# A nanobody against a GIY-YIG nuclease family protein

The starting design was a 126-residue nanobody that lay across helices and a strand of its target, a GIY-YIG nuclease family protein.

Target sequence: MPIYFTYLLECSDGSYYAGWTSDPDRRLAEHRRGQGSRYTRSRRPLRLVYTAPYATRSEAMKAERALKRLSHAQKRSLAETQELNS

Starting nanobody: QVQLVESGGGLVQAGGSLRLSCAASGRTFRIETIGWFRQAPGKEREIVGAIHLMLGVTYYADSVRGRVTISRDYAQNTVYLQMNSLKPEDTAVYYCAALLANSRRLKPIPENYDYWGQGTQVTVSS

Residues are numbered sequentially along each chain, not by an antibody scheme. In CDR2, Met54, Leu55 and Val57 covered a largely hydrophobic helical patch comprising the target's Lys62, Ala63, Ala66, Leu67, Leu70 and Leu78. In CDR3, Ala101 and Asn102 met the target's Thr81, Gln82 and Asn85, while Leu106 rested on its Ile3, Pro53 and Tyr54.

All the structures and binding outcomes here were computed, and none was measured. Every mutation was made in the nanobody, on the best version so far, which I'll call the working design.

## The CDR3 loop

We began with Arg104Leu, at an arginine that lay against the target's Gln82. With this mutation, predicted affinity fell sharply. The mutant could not be placed reliably, so we had no new contacts to inspect. Possibly a greasy side chain was ill suited to these polar surroundings.

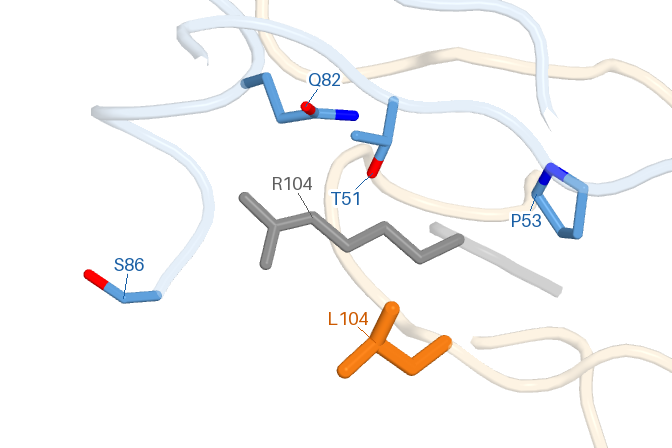
Arg104Leu near the target's Thr51, Pro53, Gln82 and Ser86, with the old side chain gray, the new one orange and target residues blue. Here and below, any dashes link polar atoms that lie close in one sampled model; the discussion ignores those that don't recur across predictions.

Next came Arg105Lys + Leu106Ser. Arg105 only grazed the target's Pro53, whereas Leu106 sat on its Ile3, Pro53 and Tyr54. This mutant's modelled binding underperformed the working design's, and its position was again uncertain. Losing leucine's hydrophobic surface seemed the likelier cause, though the two mutations were not separated.

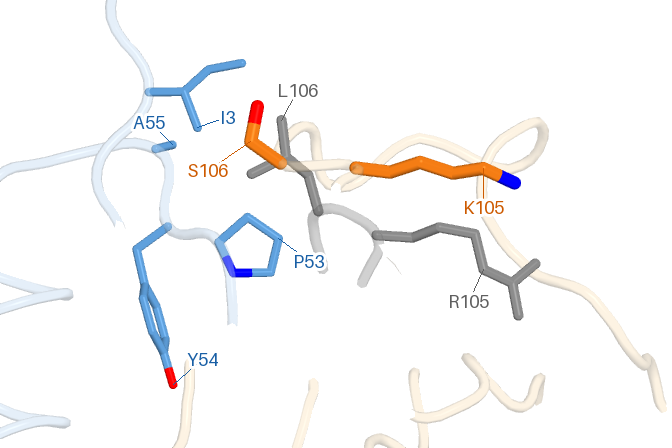
Arg105Lys + Leu106Ser beside the target's Ile3, Pro53, Tyr54 and Ala55.

Pro108Gly changed a residue with no lasting target contact. Carrying it, the nanobody was predicted to bind more strongly, and this became the working design. Glycine made no steady contact either, but the nanobody's Arg30 gained packing and a backbone hydrogen bond with the target's Asn85, while its Asn102 lost packing and a hydrogen bond with the target's Gln82. Freeing the backbone from proline's ring may have let the loops settle differently.

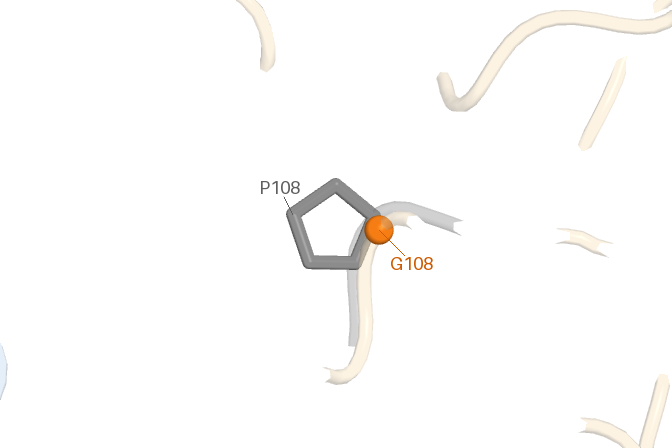
Pro108Gly, with no target residue near enough to draw.

## CDR1 and the margins of the interface

In Arg30Ser + Met54Ile, the arginine had hydrogen-bonded to and leaned on the target's Asn85, and the methionine had touched its Leu70 and Leu78. Expected affinity was about unchanged, so the working design stayed. Ser30 made no steady contact, and Ile54 kept only the target's Leu78. The contacts did not explain why those losses cost so little.

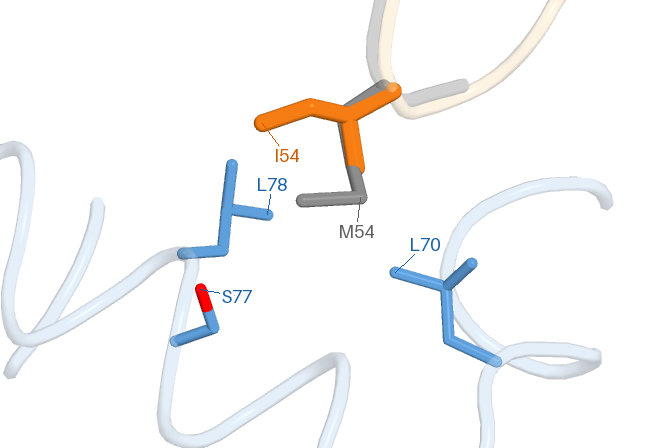
Met54Ile beside the target's Leu70, Ser77 and Leu78.

Then came Thr33Asn + Lys107Pro. Thr33 had no regular target partner, and Lys107 brushed the target's Ala52, Pro53 and Tyr54. Predicted affinity rose, and both mutations were carried forward. Asn33 remained off the target and Pro107 just reached its Pro53. At the target's Asn85, the nanobody's Ala101 picked up a backbone hydrogen bond and Arg30 lost its packing. Proline may have steadied CDR3, although Asn33 could also have contributed.

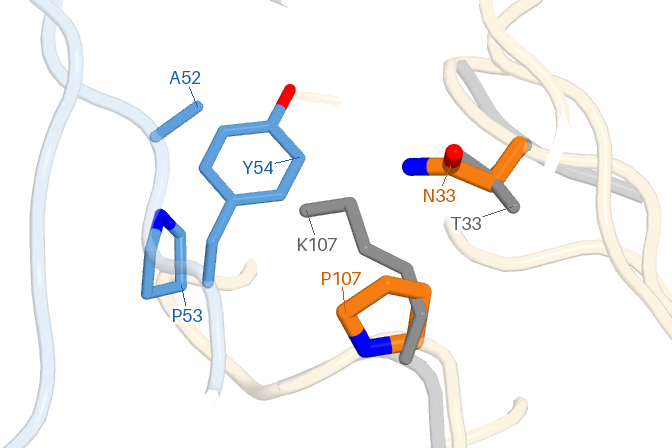
Thr33Asn + Lys107Pro, with the target's Ala52, Pro53 and Tyr54.

For Arg104Ser + Glu111Ser, the arginine by now only skimmed the target's Pro53, and the glutamate had no steady contact. The mutant outperformed the working design in modelled binding and replaced it. The serines touched no more than their predecessors had, so contacts gave no explanation. Perhaps small polar residues were easier to accommodate at the rim than long charged ones.

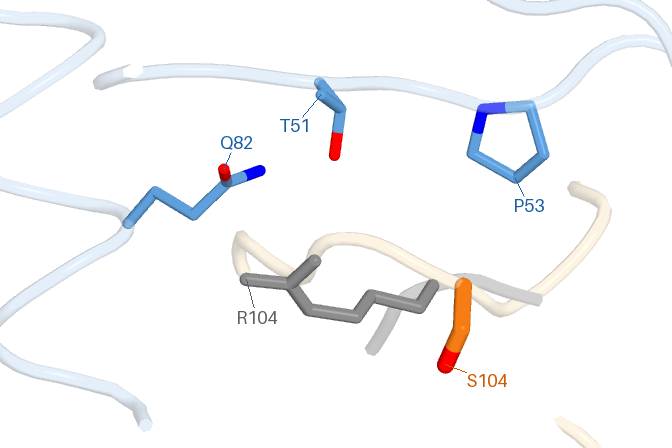
Arg104Ser near the target's Thr51, Pro53 and Gln82.

## The hydrophobic patches

Met54Ile + Thr58Ala altered a methionine that now spanned the target's Leu70, Gln74 and Leu78, and a threonine with a backbone hydrogen bond to its Lys62. The computed interaction was weaker than the working design's. Ala58 kept the bond, while Ile54 touched only the target's Leu78. Isoleucine's shorter reach may have mattered, but it had been tolerated alongside Arg30Ser, so losing the threonine side chain was also suspect.

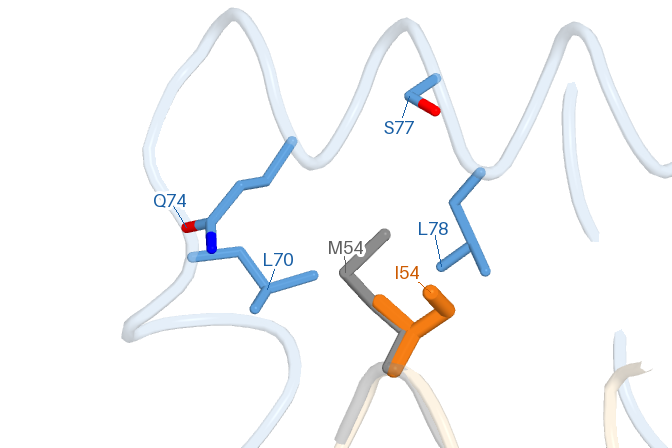
Met54Ile among the target's Leu70, Gln74, Ser77 and Leu78.

Leu106Phe enlarged a residue that nestled against the target's Ile3, Pro53, Tyr54 and Ala55. Predicted affinity was greatly reduced. The ring kept the target's Tyr54 and Ala55 but traded Ile3 and Pro53 for Pro2. The nanobody's Val57 gained the target's Ala63, but Thr58 and Asn102 lost their backbone hydrogen bonds to the target's Lys62 and Gln82. I inferred that the bulky ring had shifted the whole fit.

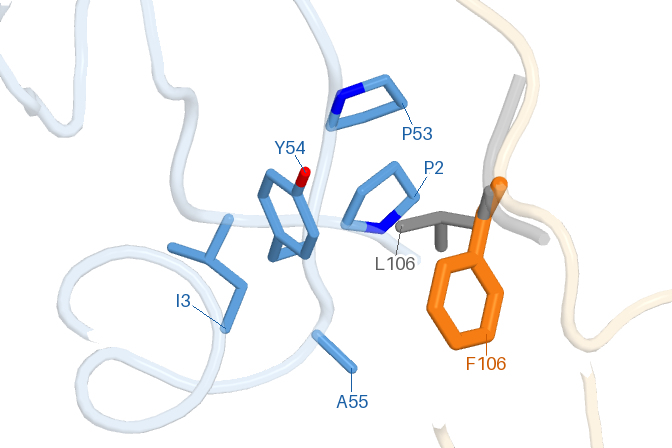
Leu106Phe with the target's Pro2, Ile3, Pro53, Tyr54 and Ala55.

Leu55Glu replaced a leucine seated on the target's Ala63, Ala66, Leu67 and Leu70. Expected affinity dropped steeply, and no dependable bound arrangement emerged. A carboxylate in that nonpolar patch would probably give up its water without finding a partner.

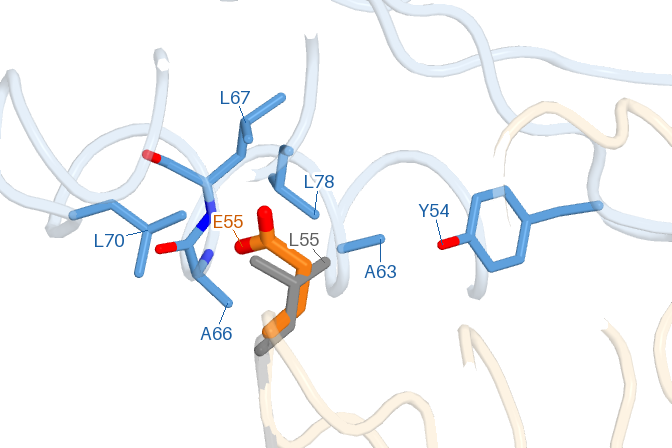
Leu55Glu, laid onto the earlier design's pose, with the target's Tyr54, Ala63, Ala66, Leu67, Leu70 and Leu78.

## Along the target's strand and last helix

Ser104Arg + Pro107Lys restored two original residues where both current ones lightly touched the target's Pro53. Modelled binding fell far short of the working design's. Arg104 brushed the target's Thr51 and Pro53, and Lys107 its Ala52, Pro53 and Tyr54, but the nanobody's Ala101 and Asn102 lost their backbone hydrogen bonds to the target's Asn85 and Gln82. This suggested that Ser104, Pro107 or both helped shape the loop.

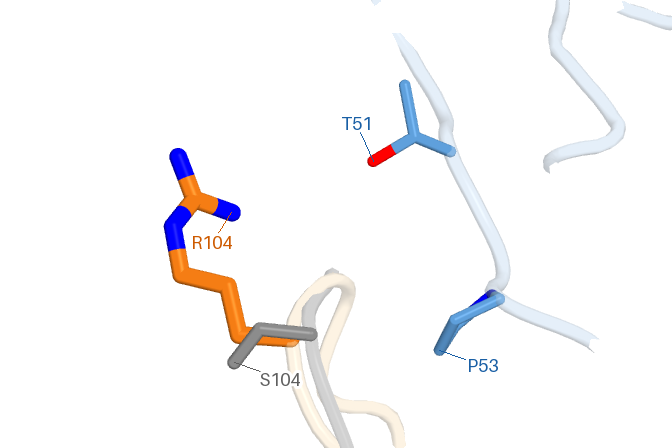
Ser104Arg beside the target's Thr51 and Pro53.

Thr58Tyr + Ser103Ala changed two residues with backbone hydrogen bonds, to the target's Lys62 and Thr51 respectively. With this pair, the predicted interaction was weaker than the working design's. Both bonds survived, leaving the decline unexplained.

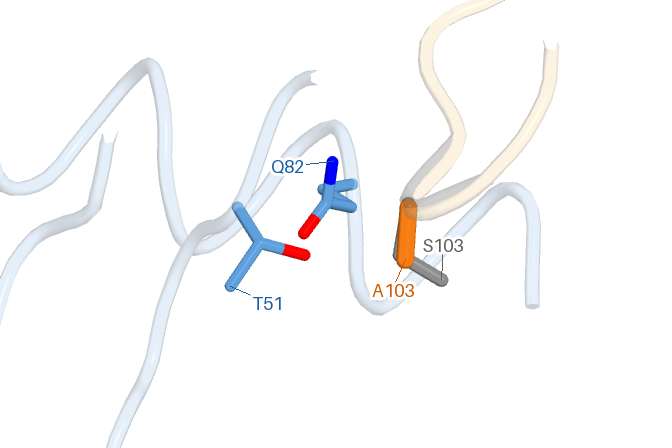
Ser103Ala near the target's Thr51 and Gln82.

Met54Ile + Leu106Phe combined changes at the methionine on the target's Leu70, Gln74 and Leu78 and the leucine on its Ile3, Pro53, Tyr54 and Ala55. Computed affinity was much reduced. Ile54 gave up the target's Gln74, and Phe106 its Ile3. Elsewhere, the nanobody's Leu100 reached the target's Asn85, but Leu55 left the target's Ala63, and Thr58 and Ala101 lost their backbone hydrogen bonds. Given its effect alone, phenylalanine probably accounted for much of this.

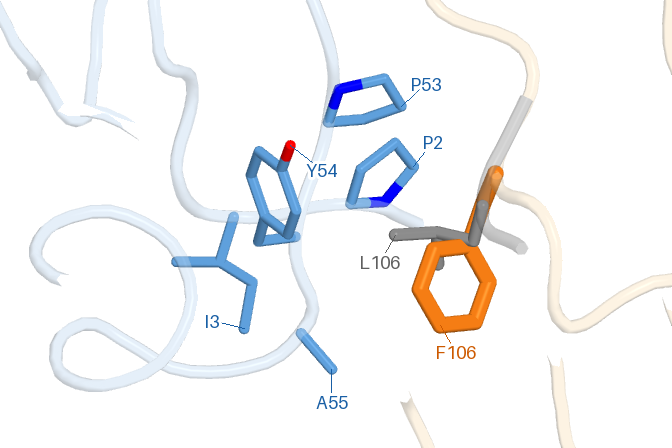
Leu106Phe against the target's Pro2, Ile3, Pro53, Tyr54 and Ala55.

In Ser104Asn + Arg105Tyr, both old residues made only glancing contact with the target's Pro53. Predicted affinity decreased. The new residues did no more, while the nanobody's Asn102 lost its backbone bond to the target's Gln82 and Leu106 slipped off the target's Ala55. Either mutation may have nudged the loop.

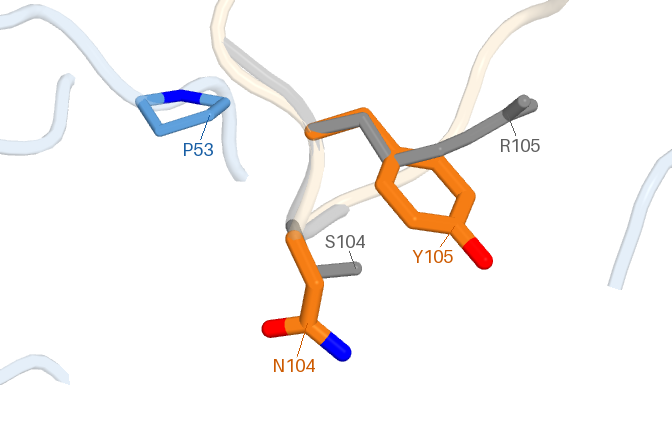
Ser104Asn + Arg105Tyr next to the target's Pro53.

Phe29Gln + Arg105Ile replaced residues that grazed the target's Thr81 and Pro53, respectively. The mutant trailed the working design badly in modelled binding. Those light contacts persisted, but the nanobody's Ala101 lost the target's Thr81 and Asn85, and Asn102 lost its backbone bond to the target's Gln82. Phe29 or Arg105 may have supported the loops from within.

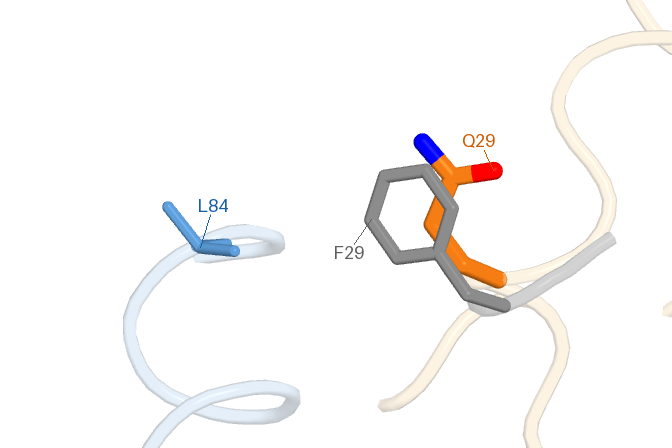
Phe29Gln near the target's Leu84.

His52Tyr + Ser103His altered a histidine hydrogen-bonded to the target's Tyr50 and a serine with a backbone bond to its Thr51. The predicted interaction was far weaker than the working design's. Yet Tyr52 bonded to the backbone of the target's Pro53 and lay on its Tyr54, while His103 bonded to the target's Thr51 and Gln82 and pressed against the latter. These contacts apparently failed to offset the lost bond to the target's Tyr50 or the added bulk.

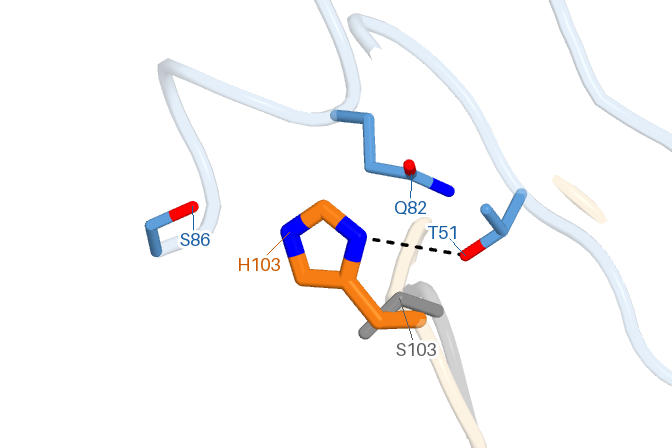
Ser103His with the target's Thr51, Gln82 and Ser86.

Arg30Leu + Leu106Met changed the arginine bonded to and resting on the target's Asn85, and the leucine on its Ile3, Pro53, Tyr54 and Ala55. Expected affinity was reduced. Leu30 kept only the backbone bond, and Met106 missed the target's Ile3. The nanobody's Ala101 and Ser103 gained packing on the target's Asn85 and Thr51, but Asn102 lost its backbone bond to the target's Gln82. Since Arg30Ser had been tolerated in an earlier pair, I tentatively suspected methionine's fit.

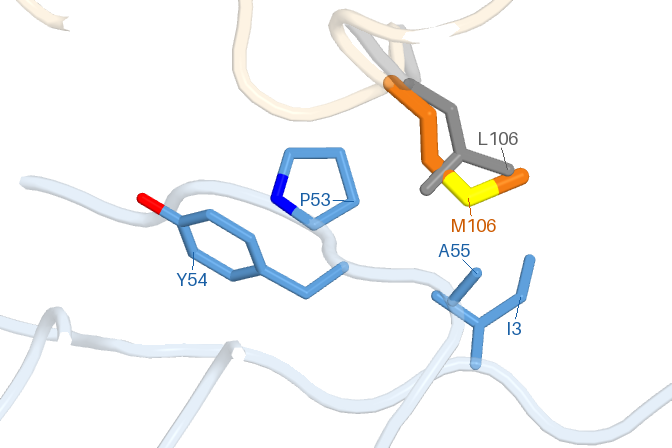
Leu106Met beside the target's Ile3, Pro53, Tyr54 and Ala55.

## The interface as a whole

The best design carried Thr33Asn + Arg104Ser + Lys107Pro + Pro108Gly + Glu111Ser. It was predicted to bind far better than the starting nanobody, with moderate confidence in the modelled interface.

Final nanobody: QVQLVESGGGLVQAGGSLRLSCAASGRTFRIENIGWFRQAPGKEREIVGAIHLMLGVTYYADSVRGRVTISRDYAQNTVYLQMNSLKPEDTAVYYCAALLANSSRLPGIPSNYDYWGQGTQVTVSS

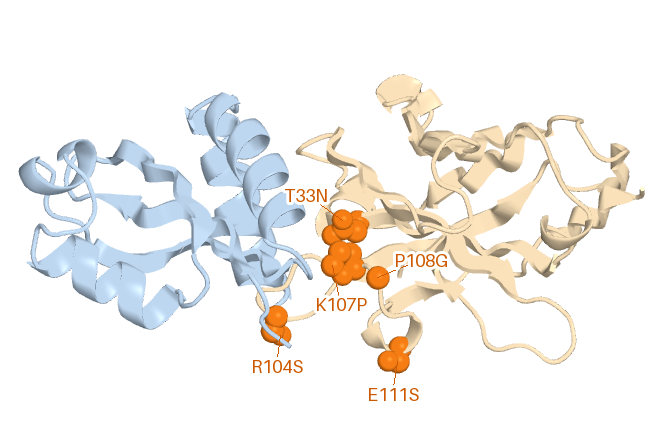
The final complex, with the target pale blue, the nanobody pale orange and the side chains that differ from the start as orange spheres.

So what did this target want? The predictions favored two hydrophobic anchors: Leu55, with Met54 beside it, on the target's helical patch around Leu67 and Leu70, and Leu106 on the target's Ile3, Pro53, Tyr54 and Ala55. They argued against a negative charge at nanobody position 55 and an aromatic ring at 106, where serine and methionine also fared worse in paired mutants.

Around those anchors, the favored design offered polar side chains: Glu32 and His52 to the target's Tyr50, and the apparently more dispensable Arg30 to its Asn85. Thr58, Ala101, Asn102 and Ser103 made backbone hydrogen bonds to the target's Lys62, Asn85, Gln82 and Thr51, respectively, and several weaker mutants lost some of these.

None of the retained mutations made a substantial contact itself. The predictions favored a CDR3 with small, polar Ser104, followed by Arg105, Leu106, Pro107 and Gly108, probably because it presented the contacting residues well, although only the glycine was introduced alone. They discouraged leucine at 104, and the pairs that added bulk at 52 and 103 or replaced Phe29 and Arg105.